The target is a LytTR-family response regulator from Clostridium, possibly just one domain of the protein. The site lay along a beta strand near its N terminus and took in neighboring loops, strands and helices.

Target sequence: MKDERIYILNPDEISFFYSEKGKVFAQTHNLIYEIKEKLYKLEENLKGTSFVRISKSAIANVDKIKNLEILFNRNMCINFFDGKQEYISRRYMKKIREYLNIGGK

Starting binder, a 63-residue miniprotein: QKKKKKRRKRLRKRVRRIAEKFAKENGEELVKIKFIDDGFVLLFFKDPDGKKIYFLIIINEEE

In silico complex, binder last:
Amino acid sequence: MKDERIYILNPDEISFFYSEKGKVFAQTHNLIYEIKEKLYKLEENLKGTSFVRISKSAIANVDKIKNLEILFNRNMCINFFDGKQEYISRRYMKKIREYLNIGGK
Amino acid sequence: QKKKKKRRKRLRKRVRRIAEKFAKENGEELVKIKFIDDGFVLLFFKDPDGKKIYFLIIINEEE
């Protein structure tokens, strides 16, 4: 009765990957999946895709970004189309702005 | 330890079968399978518009 369940996810189903307390997770619309890999190795494997590093703790799918929001305390927030949010560090802001401009308006 | 390695080999064979079937059914060319860990696999496909990556996730039942 015990079985491994295997799911194939389209890249459009993942909004971002993040690290929390030494663990890495993939955020989708409905569920969160733990990934037993370092964020930097995941970034390396995703090079050339729509997944871009946005902080020490997160990799965003730029195709899922709705807008960028600047908060009162000079923090910056990414709003995803699925209603999720993730913070972006200033170091990575230039790269994300360039990526969003590639797709045009 | 040897049971874990044997189960891992069986799981990876199953993953390859599923990935190849997915590619055939969708008419897409599977280029590479990258095992990140025992529960997360990257499937690289050749796409006329560029490269495309699907994520294969394996969920074991938790006790």

At the start, the binder's third strand paired with the backbone of target Arg5, Tyr7 and Leu9, while its first helix lay over target Glu4, Ile6 and Ile8. All changes below were made in the binder. The structures and outcomes were computed, and none was measured in the lab.

## Variant 1: Lys34Gln/Asp37Gln/Phe40Tyr

In the binder's first two strands, Lys34 had rested on target Asn45, Asp37 had hydrogen-bonded to the target Lys36 backbone, and Phe40 had met target Phe17 and Ile35. The variant was a far poorer predicted binder, with no reliable pose. Burying a tyrosine hydroxyl may have been costly, but the changes were not tested separately.

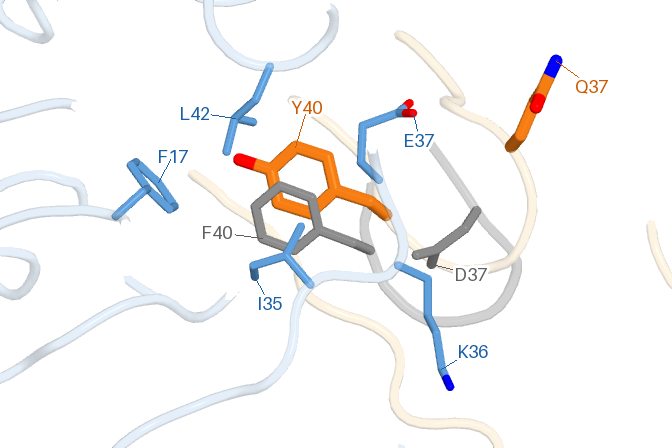
Phe40Tyr and Asp37Gln near target Phe17, Ile35, Lys36 and Glu37, with old side chains gray, new ones orange and target residues blue. In every panel, a dashed line is a polar contact in that particular model; some don't hold up in repeat predictions, and the text doesn't count them.

## Variant 2: Phe40Thr/Phe44Asn/Ile53Trp/Glu61Asp

Besides Phe40, this changed Ile53, which lay against target Thr49, and Phe44 and Glu61, which grazed target Asn45 and Asp3, respectively. Computed binding went down sharply, and the complex was uncertain. Trading two aromatic rings for small polar groups plausibly removed too much hydrophobic surface.

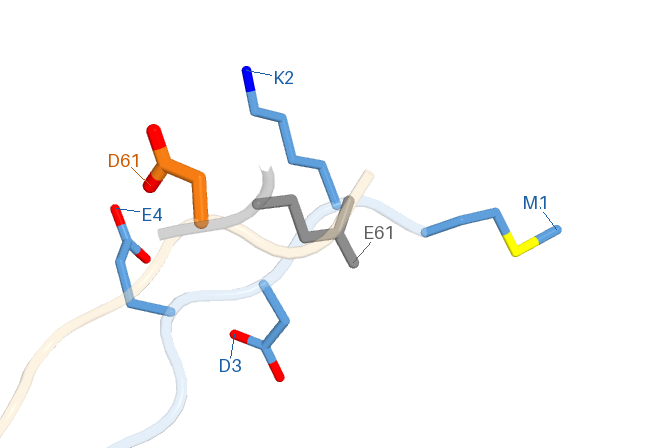
Glu61Asp near target Met1 through Glu4, with the variant laid onto the earlier design's pose.

## Variant 3: Ile36Arg/Ile53Tyr/Ile57Phe

Ile36 had touched target Glu37 and Asn45, and Ile53 target Thr49. Ile57 had paired with target Tyr7, its side chain against target Leu9 and Tyr33. The variant underperformed badly in silico and could not be placed reliably. Three larger side chains may have crowded the interface.

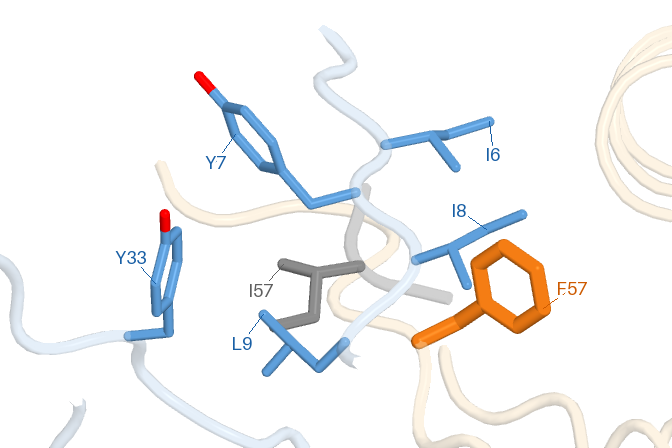
Ile57Phe beside target Ile6 through Leu9 and Tyr33.

## Variant 4: Phe44Met

Phe44, in the second strand, had only brushed target Asn45. Swapping its ring for a flexible chain was computed to be unfavorable, and left the pose in doubt. So slight a contact did not explain the loss.

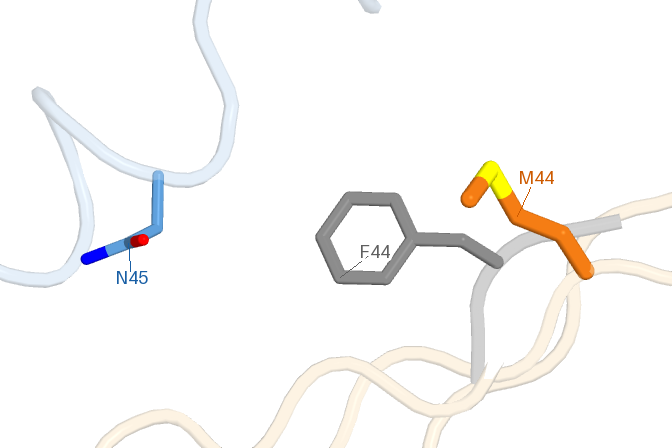
Phe44Met next to target Asn45.

## Variant 5: Phe44Leu

The same ring at the edge of target Asn45 became a branched aliphatic group. This variant was less likely to bind, by the model, and also lacked a dependable pose. Since neither hydrophobic substitute sufficed, the ring may have supported the binder's own fold.

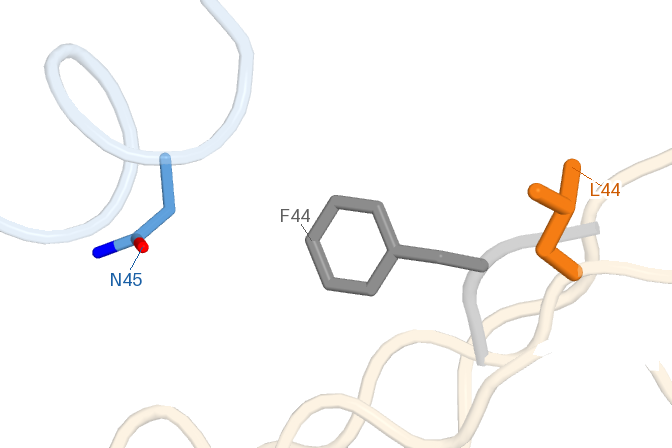
Phe44Leu next to target Asn45.

## Variant 6: Ile53Leu/Tyr54Met/Phe55Tyr

In the third strand, Ile53 had met target Thr49, and Tyr54 target Ile8, Asn10 and Pro11. Phe55 had paired with target Leu9 and nestled among target Pro11, Ile14, Phe17, Leu46 and Phe51. Computed binding went down, with no trustworthy complex. A hydroxyl probably suited that nonpolar pocket poorly, though the other changes could have contributed.

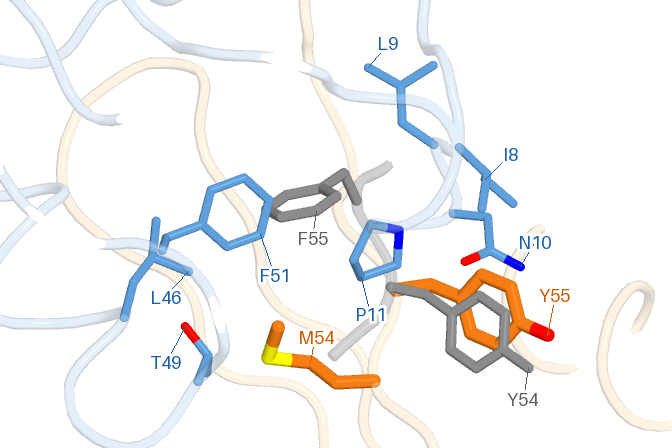
Phe55Tyr and Tyr54Met near target Ile8 through Pro11, Leu46, Thr49 and Phe51.

## Variant 7: Phe35Tyr/Pro48Lys/Asn60His

Phe35 in the first strand and Pro48 in a loop had no consistent target contact, and Asn60 in the third strand only skimmed target Glu4. The variant was a better predicted binder and became the parent sequence.

Tyr35 and Lys48 still made no lasting contact, but His60 paired with the target Arg5 backbone, leaned on target Tyr7 and hydrogen-bonded to the target Glu34 backbone. The strand pairing had slid by one residue, so binder Leu56 and Ile58 took over from Phe55 and Ile57. Binder Arg10 gained a salt bridge to target Glu4, while binder Phe22 left target Ile8 and binder Asp37 came near target Glu37. The new pairing may explain the gain, but no single change could be credited.

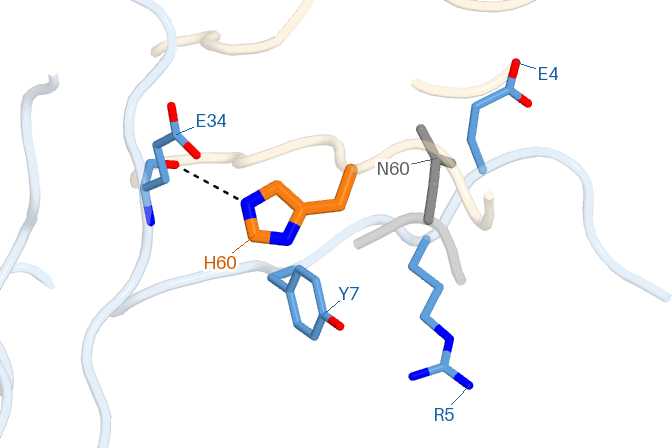
Asn60His with target Glu4, Arg5, Tyr7 and Glu34.

## Variant 8: Ile58Val

Ile58 had been paired with target Tyr7 and in contact with target Leu9, Tyr33 and Ile35. Computed binding was essentially unchanged, and the parent sequence was kept. Val58 lost only Tyr33, while binder Ile18 reached target Ile8. A slightly smaller beta-branched residue apparently served about as well.

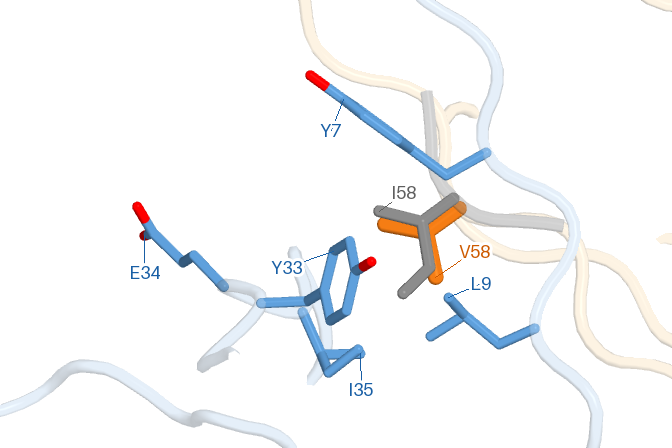
Ile58Val with target Tyr7, Leu9, Tyr33 and Ile35.

## Variant 9: Asp37Asn

Asp37 had sat close to another negative charge, target Glu37. The variant outperformed the parent sequence in silico and replaced it. Asn37 hydrogen-bonded to the target Lys36 backbone, and binder Ile58 gained side-chain contact with target Tyr7. The amide probably relieved repulsion while keeping aspartate's shape. Glutamine had appeared here in variant 1, but its effect was confounded by other changes.

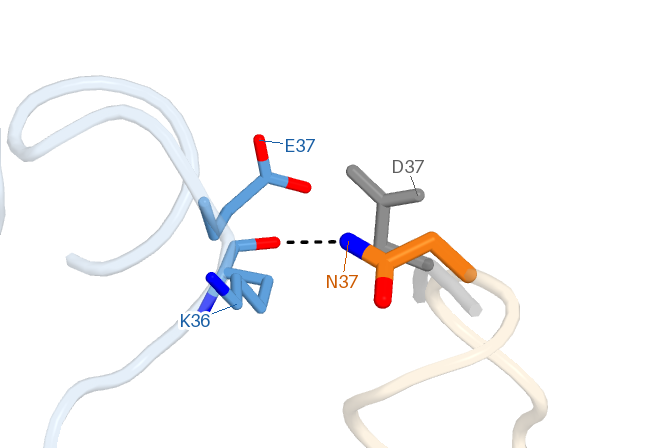
Asp37Asn beside target Lys36 and Glu37.

## Variant 10: Leu42Glu/Tyr54Val/Ile57Val/Ile58Tyr

Leu42 had rested on target Asn45, Tyr54 on target Pro11 and Thr49, and Ile57 on target Ile8. Ile58 had lain among target Tyr7, Leu9, Tyr33 and Ile35. The set was computed to be strongly unfavorable, and no clear pose emerged. Glu42 may have repelled target Glu37, or Tyr58 may have overfilled its space.

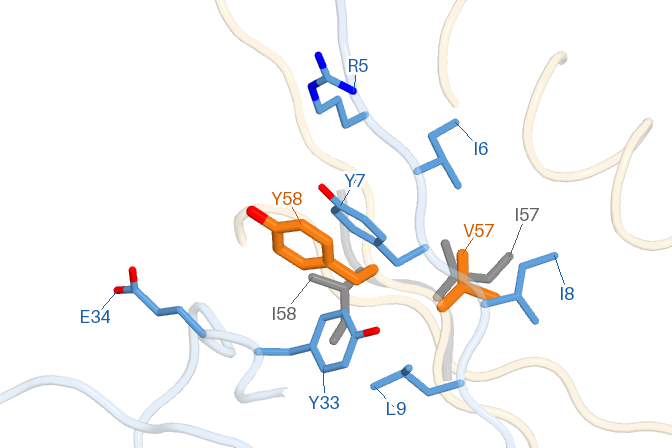
Ile58Tyr and Ile57Val near target Arg5 through Leu9 and Tyr33, with the variant laid onto the earlier design's pose.

## Variant 11: Arg7Gln/Leu42Phe/Leu56Ala/Glu62Asp

Arg7 had formed a salt bridge with target Glu4, and Leu42 had touched target Asn45. Leu56 had paired with target Leu9 and contacted target Pro11, Ile14 and Phe17. Glu62, in the tail, had paired with target Asp3 and formed a salt bridge with target Arg5. The variant was much less likely to bind, by the model.

The binder moved, Gln7 and Asp62 lost their contacts, and Ala56 only grazed target Ile6 through Ile8. Phe42 added target Leu46, but the lost leucine packing and salt bridges likely outweighed that.

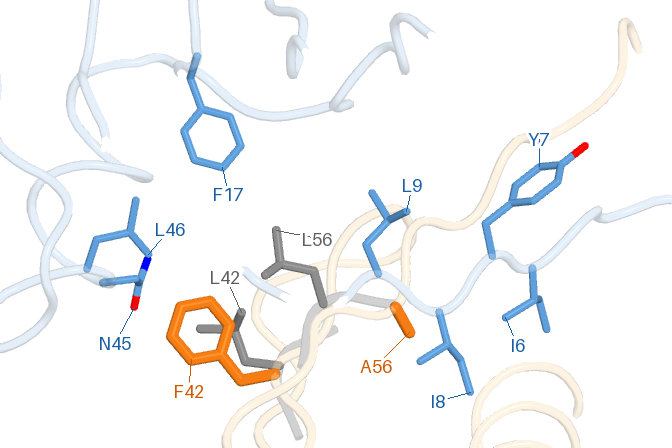
Leu56Ala and Leu42Phe with target Ile6 through Leu9, Phe17, Asn45 and Leu46.

## Variant 12: Arg14Asp/Ile18Leu/Leu56Lys/Ile58Gln

In the helix, Arg14 had covered target Ile6, and Ile18 target Ile6 and Ile8. Leu56 and Ile58 had faced the nonpolar surface around target Phe17 and Leu9. Computed binding fell steeply, and the placement was unreliable. Charged and polar groups probably could not be buried there, and Asp14 may have repelled target Glu4.

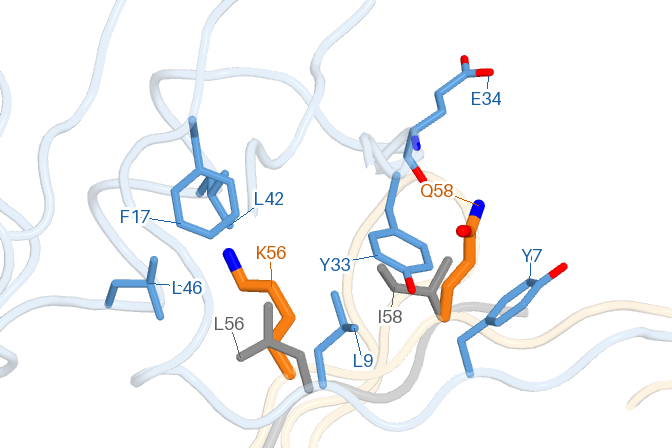
Ile58Gln and Leu56Lys near target Tyr7, Leu9, Phe17 and Tyr33, with the variant laid onto the earlier design's pose.

## Variant 13: Arg14Trp/Ile59Tyr/Glu62Gly

Arg14 had lain on target Ile6, Ile59 on target Glu4 and Ile6, and Glu62 against target Asp3 and Arg5. The result was a much poorer predicted binder. Trp14 kept Ile6, and Tyr59 paired with target Arg5, touched target Tyr7 and hydrogen-bonded to the target Glu34 backbone. Gly62 only brushed target Met1, and binder Arg7 lost its packing against target Glu4. Removing a positive charge near that acidic end may have hurt, but the contacts did not settle the cause.

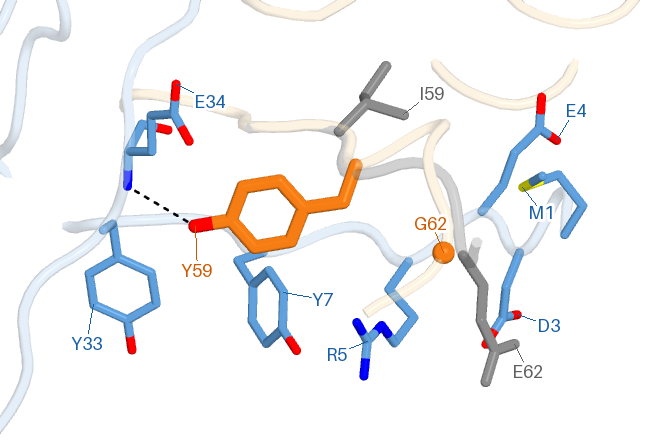
Ile59Tyr and Glu62Gly with target Met1, Asp3, Arg5, Tyr7 and Glu34.

## Variant 14: Leu42Tyr/Phe55Asn/Ile58Lys

Leu42 had met target Asn45, Phe55 target Ile8 and Asn10, and Ile58 the patch around target Leu9 and Ile35. The variant underperformed by a wide margin in silico, without a credible pose. Two hydrophobic strand residues turning polar was the likeliest cause.

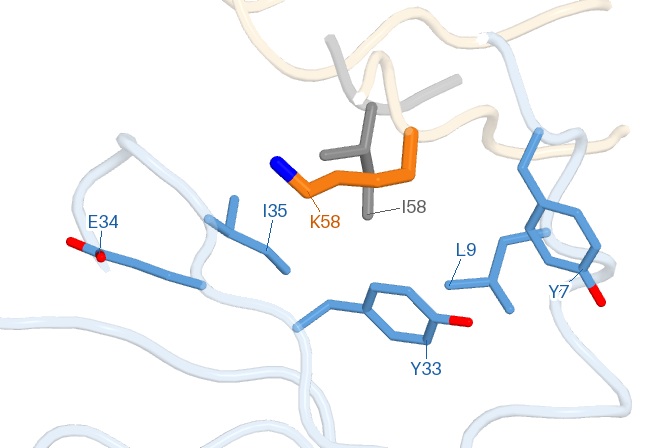
Ile58Lys near target Tyr7, Leu9, Tyr33 and Ile35.

## Variant 15: Ile18Ala/Leu42Tyr/Ile59Val/Glu62Asn

Ile18 had covered target Ile6 and Ile8, and Leu42 had touched target Asn45. Ile59 had lain on target Glu4 and Ile6, and Glu62 had engaged target Arg5 while sitting near the like-charged target Asp3. Computed binding went up, making this the parent sequence.

The strand returned to its starting register, with Val59 paired to target Arg5 and touching target Tyr7. Tyr42 hydrogen-bonded to target Glu37 and Asn45 and contacted target Leu42, while binder Phe40 gained target Lys36 and Glu37. Ala18 kept only Ile6, Asn62 made no lasting contact, and the helix lost some contact with target Glu4. Tyr42's hydrogen bonds plausibly helped, although the change was never isolated and had not rescued variant 14.

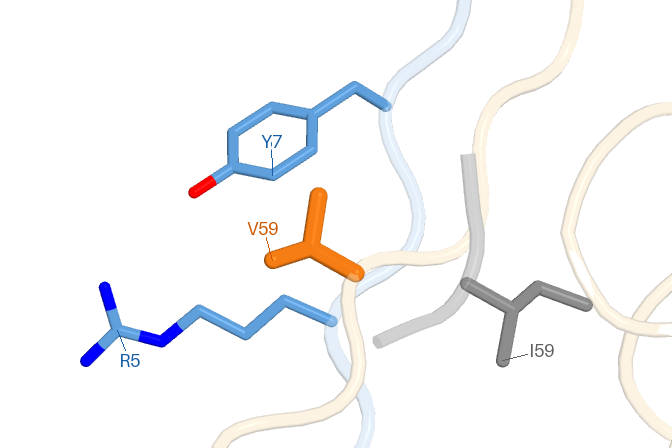
Ile59Val with target Arg5 and Tyr7, with the old binder laid onto the new pose.

## Variant 16: Lys52Arg/Phe55Gln/His60Ser

Lys52 had engaged target Asn10, Pro11 and, through a salt bridge, Asp12. Phe55 was back in the pocket around target Phe17, and His60 had hydrogen-bonded to target Glu4. The combination was computed to be highly unfavorable, and the pose became uncertain. Putting an amide in the hydrophobic pocket was probably the main cost.

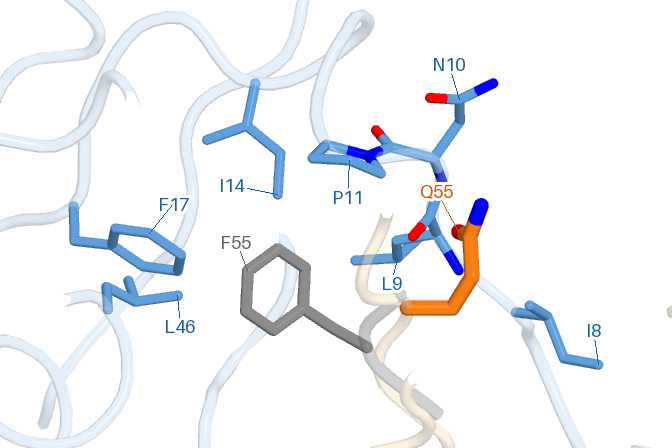
Phe55Gln near target Leu9, Pro11, Ile14, Phe17 and Leu46, with the variant laid onto the earlier design's pose.

## Variant 17: Ala18Val/Phe22Val/Phe40Lys/His60Lys

Ala18 had touched target Ile6, Phe22 target Ile8, and His60 target Glu4. Phe40 had spanned target Ile35, Lys36, Glu37 and Leu42. By the model, the variant was far less likely to bind, and it had no settled placement. Losing both rings probably stripped away nonpolar contact, and valine also suits a helix poorly.

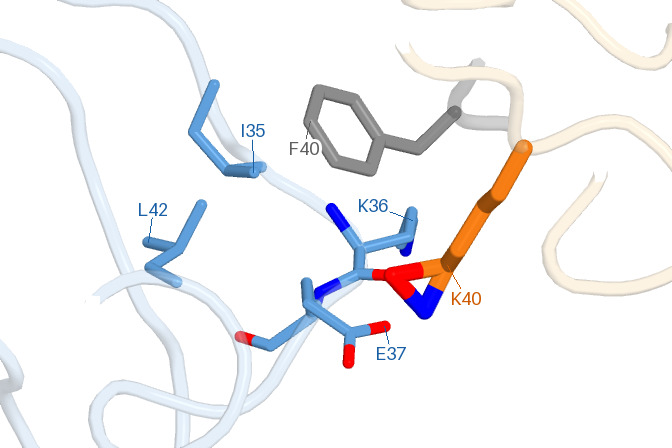
Phe40Lys near target Ile35, Lys36, Glu37 and Leu42.

## What the predictions favored

The best design was variant 15, a far better predicted binder than the start, with a confidently modelled interface. It carried Ile18Ala/Phe35Tyr/Asp37Asn/Leu42Tyr/Pro48Lys/Ile59Val/Asn60His/Glu62Asn.

Final sequence: QKKKKKRRKRLRKRVRRAAEKFAKENGEELVKIKYINDGFVYLFFKDKDGKKIYFLIIVHENE

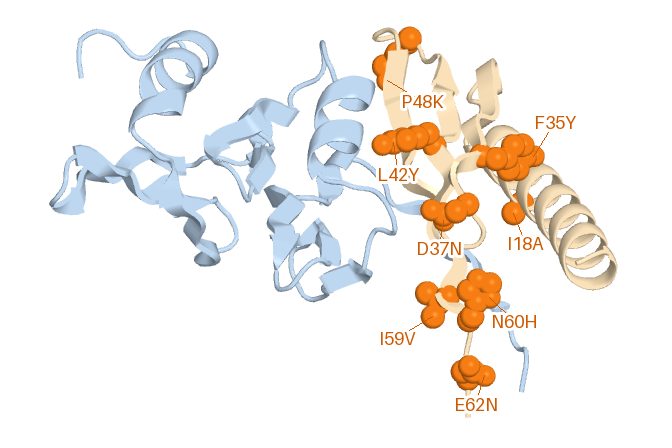
The final complex, with the target pale blue, the binder pale orange and side chains that differ from the start as orange spheres.

The predictions favored a hydrophobic strand paired with the target's exposed strand edge. Binder Phe55, Ile57 and Val59 bonded to the backbone of target Leu9, Tyr7 and Arg5. Phe55 filled the pocket lined by target Ile14, Phe17, Leu46 and Phe51, and the next two positions suited beta-branched aliphatic side chains. Binder Ala18, Phe22, Tyr54 and Leu56 covered target Ile6 and Ile8.

Around that core, the favored design placed binder Arg7 and Arg14 by target Glu4, and binder Lys52 by target Asp12. Near target Glu37, it had an aromatic ring at binder position 40, a hydrogen-bonding tyrosine at 42 and a neutral amide at 37. Asp37Asn was the only gain traced to a single change.

The predictions argued against an acid beside target Glu37 and against replacing binder Phe44, despite its slight contact. They also disfavored polar, charged or much bulkier replacements at binder positions 55 to 58, and any replacement tried for Phe40, though that evidence came from combined changes.